# Redesigning a minibinder against a Tsi6 domain-containing protein

A histidine flanked by glutamates marked the largely helical binding site on the target, a Tsi6 domain-containing protein from Polyangium. The sequence used may cover only one domain of the protein.

Target sequence: MNRPIDSRKEFLEVLEQTRIEAEARFQRAPRSALYESIARQLAAMQSMTESGRTPTEDERESITIGLLAARELEPAQDPDLVDFIERLHELNGYFTAWPPN

Starting minibinder, 93 residues: SRNYANWRAAAWTIRAESAADAQRVRAEVRAALERVLLPDEAYLRQSGNRLFVYVLKDADESFDGVDRLLERLVARLARELGPVELRGYRMQR

Co-folded model of the target and the binder:
Amino acid sequence: MNRPIDSRKEFLEVLEQTRIEAEARFQRAPRSALYESIARQLAAMQSMTESGRTPTEDERESITIGLLAARELEPAQDPDLVDFIERLHELNGYFTAWPPN
Amino acid sequence: SRNYANWRAAAWTIRAESAADAQRVRAEVRAALERVLLPDEAYLRQSGNRLFVYVLKDADESFDGVDRLLERLVARLARELGPVELRGYRMQR
Repeated sequence: MNRPIDSRKEFLEVLEQTRIEAEARFQRAPRSALYESIARQLAAMQSMTESGRTPTEDERESITIGLLAARELEPAQDPDLVDFIERLHELNGYFTAWPPN
Repeated sequence: SRNYANWRAAAWTIRAESAADAQRVRAEVRAALERVLLPDEAYLRQSGNRLFVYVLKDADESFDGVDRLLERLVARLARELGPVELRGYRMQR
């Protein structure tokens, strides 16, 4: 049903899409420390994996977007928000595991 | 973005062969964690055949007990259901 991230290319595509959406949500709620943090972490993940680089252990541990989604955004009923939350979990899991090609 | 000097967090990803298997794993993991953690210390999210588990603890606490609990549980469930993979990570040093 849901679309798992299965490659580094797919990870980067989903990451860019999700970062743009997080930025838009932050712009609509500029007092939100939550969306500010999510947007900053997504941008950091792009930098940390630039040109196919493997993130370091410290970089992997610095990303908490899945935890933030679980504690601060769930439960959700809006389908767009539900989908956004799912992408945060999937991105966090892929990034921290950083599977071999 | 973090101000959790007194918190530690860890995550696990569990992958089953199907959403139905993952739903069974989710139920078992929830029951097991509820016996050893407070309600606001653990969060579970299922996405298709994957389960994401997050646990928060005070800075002086270890995740070794949760690691062992999940490893034993997943090993048992893998014998009953077919392949179930568990990968663990730390969050916030």

Every structure and outcome here came from a computational prediction of the interface, and none was measured in a laboratory.

In the starting model, the binder laid its second and third strands across that histidine, H89, touching it with R45, F52 and Y54. Its C-terminal loop reached target E61, T64, L67 and T96. Each variant was built on and compared with the best design so far, called the reference.

## 1. Y89A

Y89A, in the binder's C-terminal loop, was expected to enhance affinity and became the reference. The tyrosine had rested on target T96, whereas alanine only grazed T96 and R60. The binder shifted, forming a hydrogen bond from its Y4 to target R71 and bringing its R8 and A9 onto target E61, at the cost of some strand contacts. Removing the bulky ring may have let it settle more favorably.

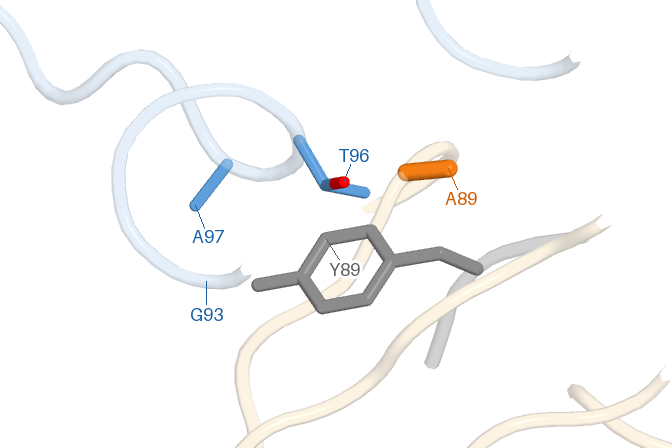
Y89A, with the old side chain in gray, the new one in orange, and target G93, T96 and A97 in blue. In every panel, a dashed line is a polar contact in that particular model; the discussion ignores those that don't recur across predictions.

## 2. A11S/Y54L

The pair A11S/Y54L was expected to reduce affinity sharply and was dropped. In the reference, A11 on strand 1 touched target T96, while Y54 on strand 3 lay against target G66, L67, H89 and N92 and hydrogen-bonded to H89. The variant could not be placed reliably on the target. Leucine lacks both ring and hydroxyl, a plausible cause, although the serine may also have contributed.

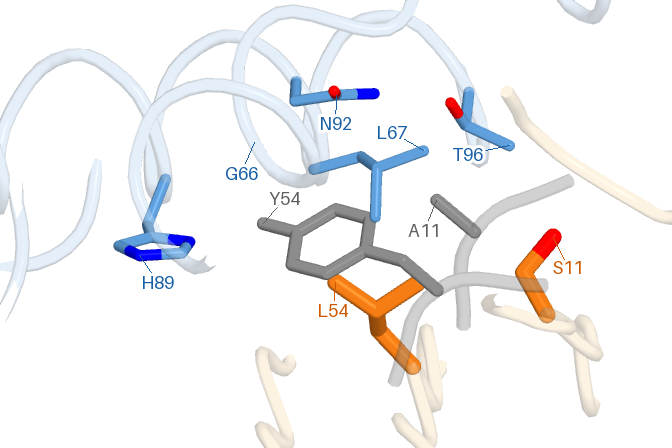
Y54L and A11S beside target G66, L67, H89, N92 and T96.

## 3. Q92R

With Q92R, predicted affinity stayed about the same, and the reference stood. Neither side chain at this position near the binder's C-terminus held a lasting contact with the target. The hydrogen bond from binder Y4 to target R71 disappeared at no evident cost.

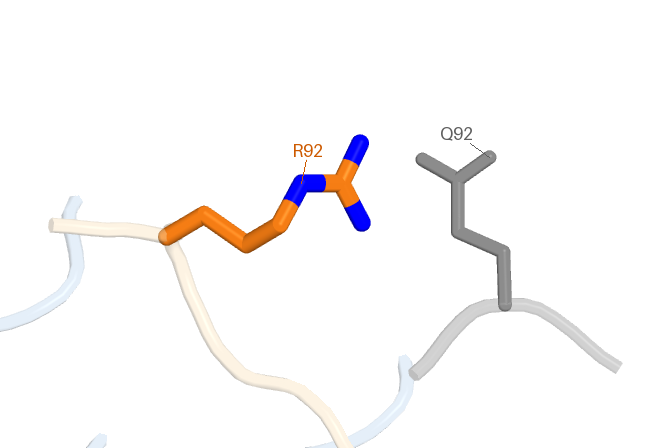
Q92R, with the old binder superimposed on the new pose and no target residue near enough to draw.

## 4. R8Y/R90Y

R8Y/R90Y was expected to reduce affinity and was not kept. Binder R8, on strand 1, had leaned on target E61, and R90, in the terminal loop, had formed salt bridges with target E57 and E61. Y8 found no steady partner, and Y90 only brushed the surface. The pose moved, breaking the backbone hydrogen bond between binder A9 and target E61. Losing positive charge beside this acidic patch may have hurt, but the two changes could not be separated.

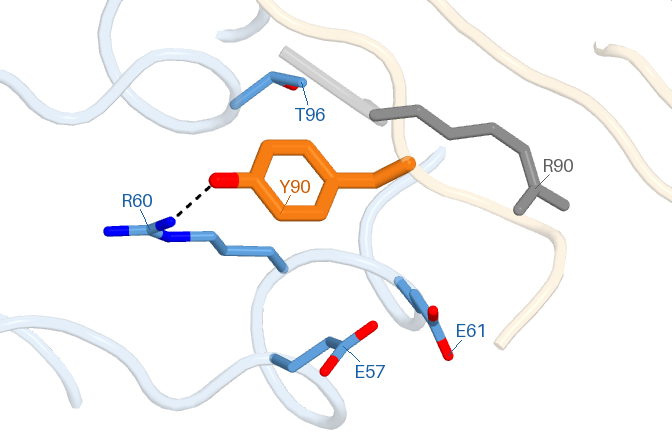
R90Y near target E57, R60, E61 and T96, with the old binder overlaid on the new pose.

## 5. F52Y/R90N

No appreciable difference in affinity was predicted for F52Y/R90N, so the reference remained. On strand 3, Y52 preserved the phenylalanine's packing against target H89 and E90 and added hydrogen bonds to E86 and E90. Binder N90 gave up the salt bridges to target E57 and E61. A gain may have offset a loss, or neither change mattered much.

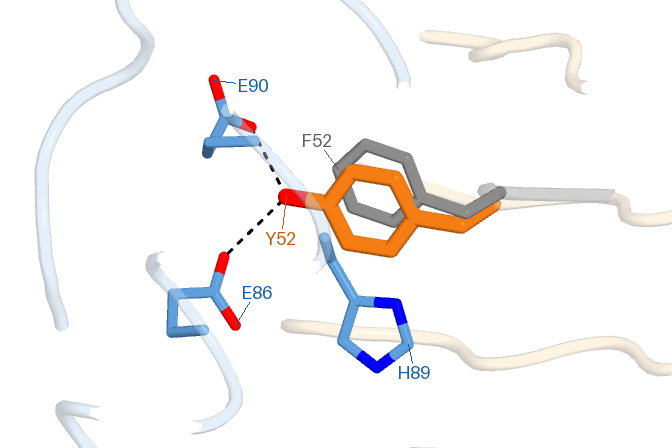
F52Y with target E86, H89 and E90.

## 6. Y54T/A89Y

Combining Y54T/A89Y was expected to reduce affinity greatly, and both changes were discarded. No dependable binding pose emerged. Threonine is probably too short to span target G66, L67 and H89 as binder Y54 had, but the variant also restored the loop tyrosine whose removal had helped, so either change could have contributed.

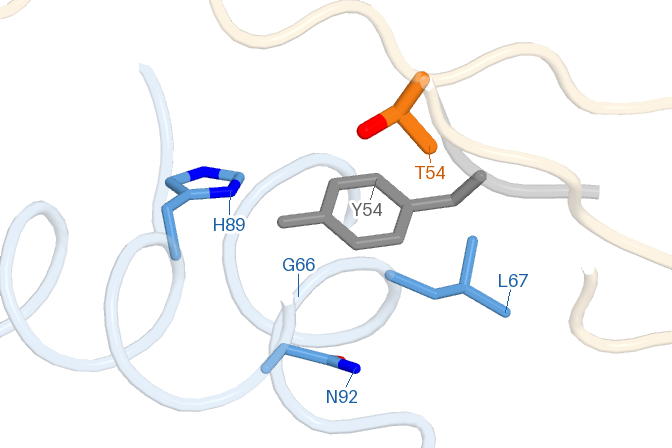
Y54T with target G66, L67, H89 and N92.

## 7. Y4E/R45H

Y4E/R45H was expected to enhance affinity, and both changes were carried forward. On strand 2, R45 had formed salt bridges with target E74 and E86 and touched H89. Histidine packed against all of these and hydrogen-bonded to each. In the binder's N-terminal loop, E4 abandoned the tyrosine's contacts with target L68 and R71. A compact ring that can donate and accept hydrogen bonds plausibly suited the polar cluster around target H89, though neither change was tested alone.

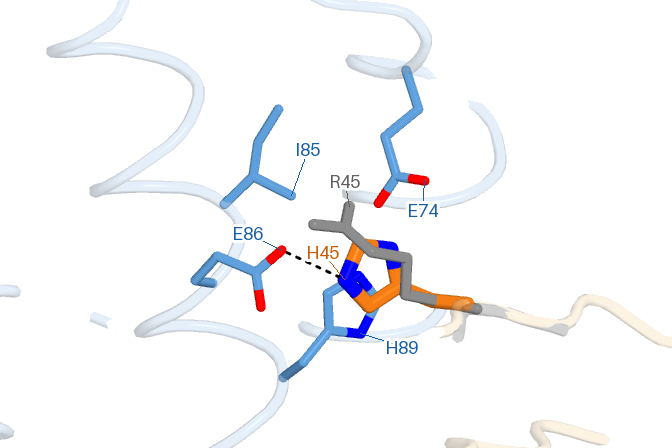
R45H among target E74, I85, E86 and H89.

## 8. H45N/R87V

A large reduction in affinity was expected from H45N/R87V, which was set aside. Binder N45 still hydrogen-bonded to target E74 and H89, but it lost E86 altogether and no longer packed against E74. On strand 4, V87 scarcely reached target A97, where the arginine had rested. Thinner packing at either place could have explained the result.

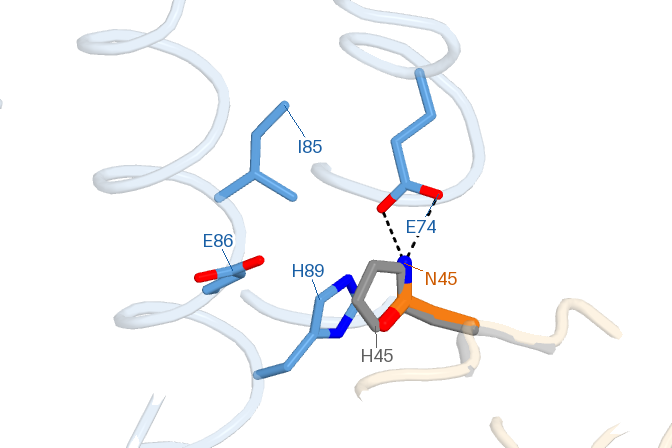
H45N among target E74, I85, E86 and H89.

## 9. H45D/S47R

H45D/S47R was expected to leave affinity essentially unchanged and was not adopted. Binder D45 kept a hydrogen bond to target H89 but put a negative charge beside E74. Further along strand 2, R47 traded the serine's hydrogen bond to target E86 for a salt bridge with E74, a hydrogen bond to the V82 backbone and packing against H89. The pose shifted, and the arginine may have compensated for the repulsion between the acids.

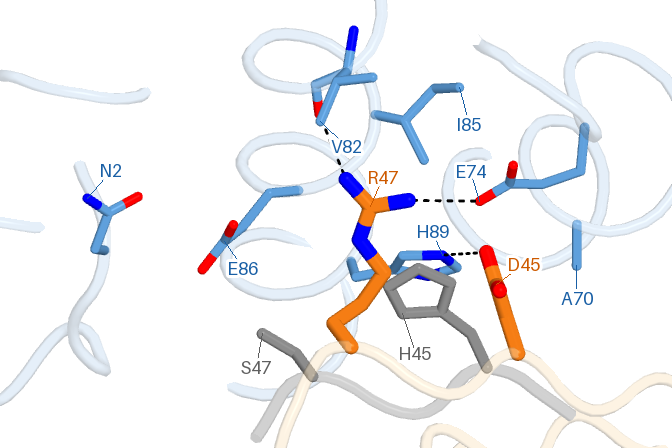
H45D and S47R with target residues including E74, V82, E86 and H89.

## 10. L38A/G88S

The loop changes L38A/G88S were expected to enhance affinity, giving a new reference. Their own contacts did not explain why: binder position 38 had no stable target contact, and position 88 only skimmed target T96 and A97, both before and after. Elsewhere, binder S47 gained a hydrogen bond to target N2, and binder A89 gained a backbone hydrogen bond to target R60 and packing against E61. Contacts from binder A9 and A11 were lost, as was that between Y54 and target N92. The benefit may have been indirect, through the seating of the terminal loop.

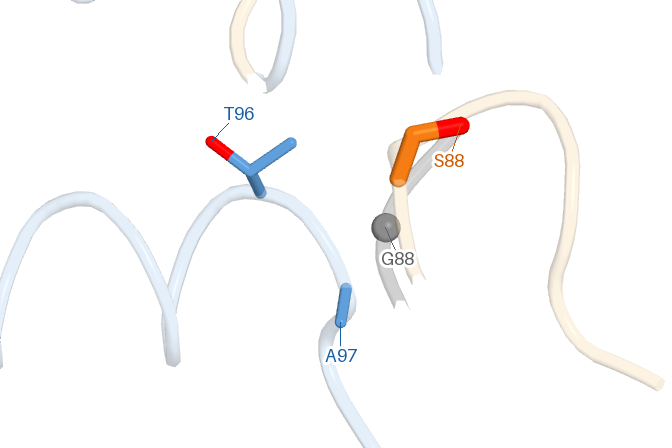
G88S beside target T96 and A97.

## 11. S88L/A89Q

For S88L/A89Q, the expectation was reduced affinity, and the reference was retained. Binder L88 made no persistent contact, while Q89 lost the alanine's hold on target R60 and E61 and merely grazed A97. The binder shifted and its R8 paired with target E61, evidently without making up the difference. Larger side chains may not have fitted the previous loop arrangement.

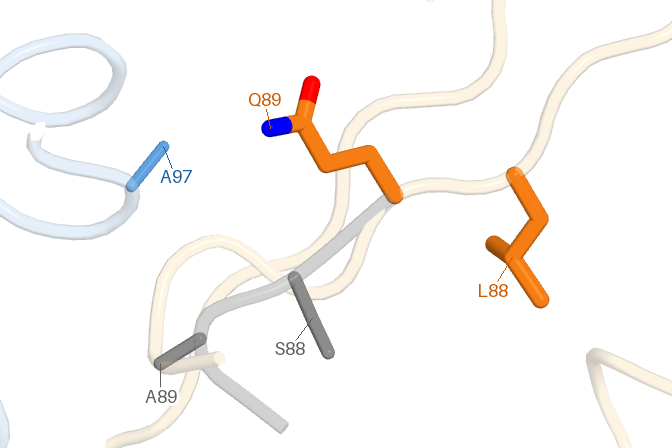
A89Q and S88L near target A97, with the old binder superimposed on the new pose.

## 12. Y54R

On its own, Y54R was expected to reduce affinity severely, and it was rejected. Arginine still lay against target G66 and L67, reached N92 and hydrogen-bonded to H89, but it no longer packed against that histidine. Binder H45 also lost its packing against target E74, and S47 its bond to target N2. A hydrogen bond to H89 was apparently insufficient without the fit of the neutral, flat tyrosine ring.

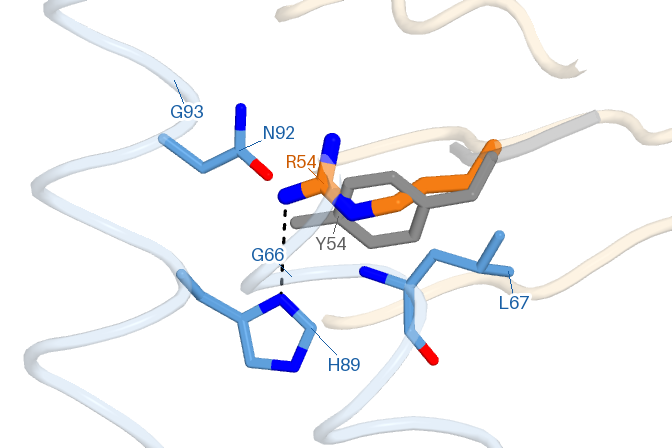
Y54R with target G66, L67, H89, N92 and G93.

## 13. F52T/A89D

F52T/A89D was expected to reduce affinity by a wide margin and went no further. Binder F52 had covered target H89, E90 and G93, none of which threonine held. Binder D89 left target R60 and E61 for T96. Both the loss of aromatic packing and a new carboxylate near target E57 and E61 were plausible causes.

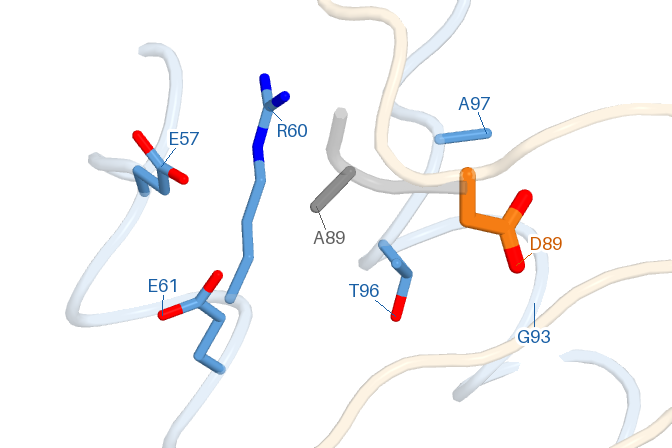
A89D with target E57, R60, E61, G93, T96 and A97.

## 14. G48H/Y54W

Greatly reduced affinity was predicted for G48H/Y54W, so neither change was kept. In a binder loop, H48 packed against target N2, R3 and P4 and hydrogen-bonded to the M1 backbone, where glycine had hardly touched N2. Binder W54 stayed on target G66 and L67 but lost both packing and hydrogen bonding with H89. This suggested that an aromatic ring alone was not enough, although the loop may also have needed glycine's flexibility.

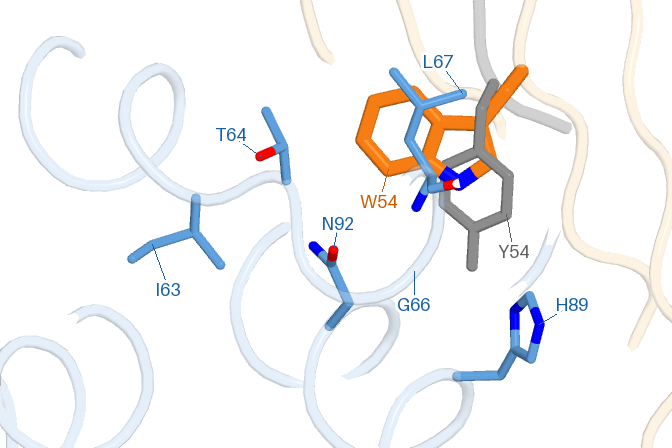
Y54W with target I63, T64, G66, L67, H89 and N92.

## 15. R15V

R15V left expected affinity about where it was, and the reference held. Valine removed a salt bridge from strand 1 to target D6 and made no steady contact of its own, while binder R50 gained packing against target E90. The bridge appeared dispensable, as salt bridges at the edge of an interface often are.

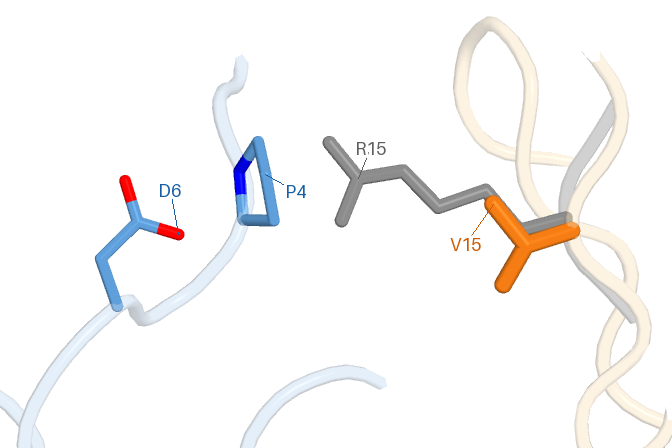
R15V near target P4 and D6.

## 16. A89I

The single change A89I was expected to reduce affinity and was not carried forward. Isoleucine settled on target T96, as the original tyrosine had, giving up the backbone hydrogen bond to R60 and the packing against E61. Binder R90 lost its salt bridge to target E61, though R8 gained one. As with the other replacements here, extra bulk seemed to disfavor the loop placement that alanine allowed.

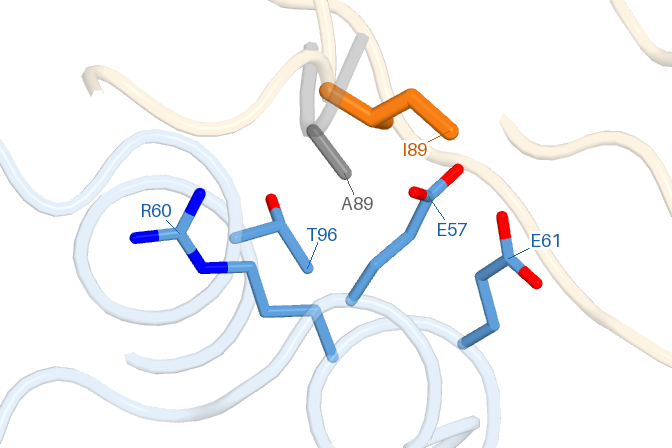
A89I with target E57, R60, E61 and T96.

## The final design and what the target favored

The best design overall was variant 10, carrying Y4E/L38A/R45H/G88S/Y89A. Together these changes were expected to enhance affinity greatly over the start, and the interface was modelled with confidence.

Final sequence: SRNEANWRAAAWTIRAESAADAQRVRAEVRAALERVLAPDEAYLHQSGNRLFVYVLKDADESFDGVDRLLERLVARLARELGPVELRSARMQR

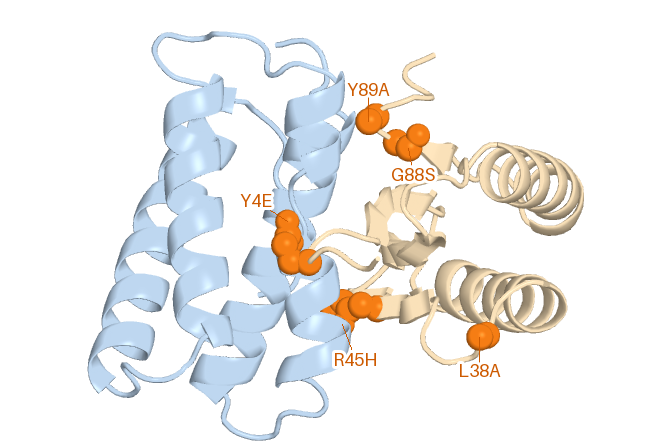
The final complex, with the target in pale blue, the binder in pale orange and side chains that differ from the start as orange spheres.

The predictions favored a binder that surrounded target H89 with rings. The clearest preference was for tyrosine at binder position 54, which lay across target G66 and L67 while both packing against and hydrogen-bonding to H89. At binder position 52, phenylalanine or tyrosine covered target H89 and E90. At position 45, histidine linked target E74, E86 and H89, although aspartate was tolerated alongside binder R47. The evidence for positions 45 and 52 came only from paired changes.

In the terminal loop, the models favored a small residue, alanine, at binder position 89, close to target R60 and E61. Binder positions 15 and 92 tolerated the substitutions tried. The predictions argued against replacing Y54, stripping the ring from position 52, or putting a bulky or acidic side chain at position 89, even when new contacts appeared elsewhere.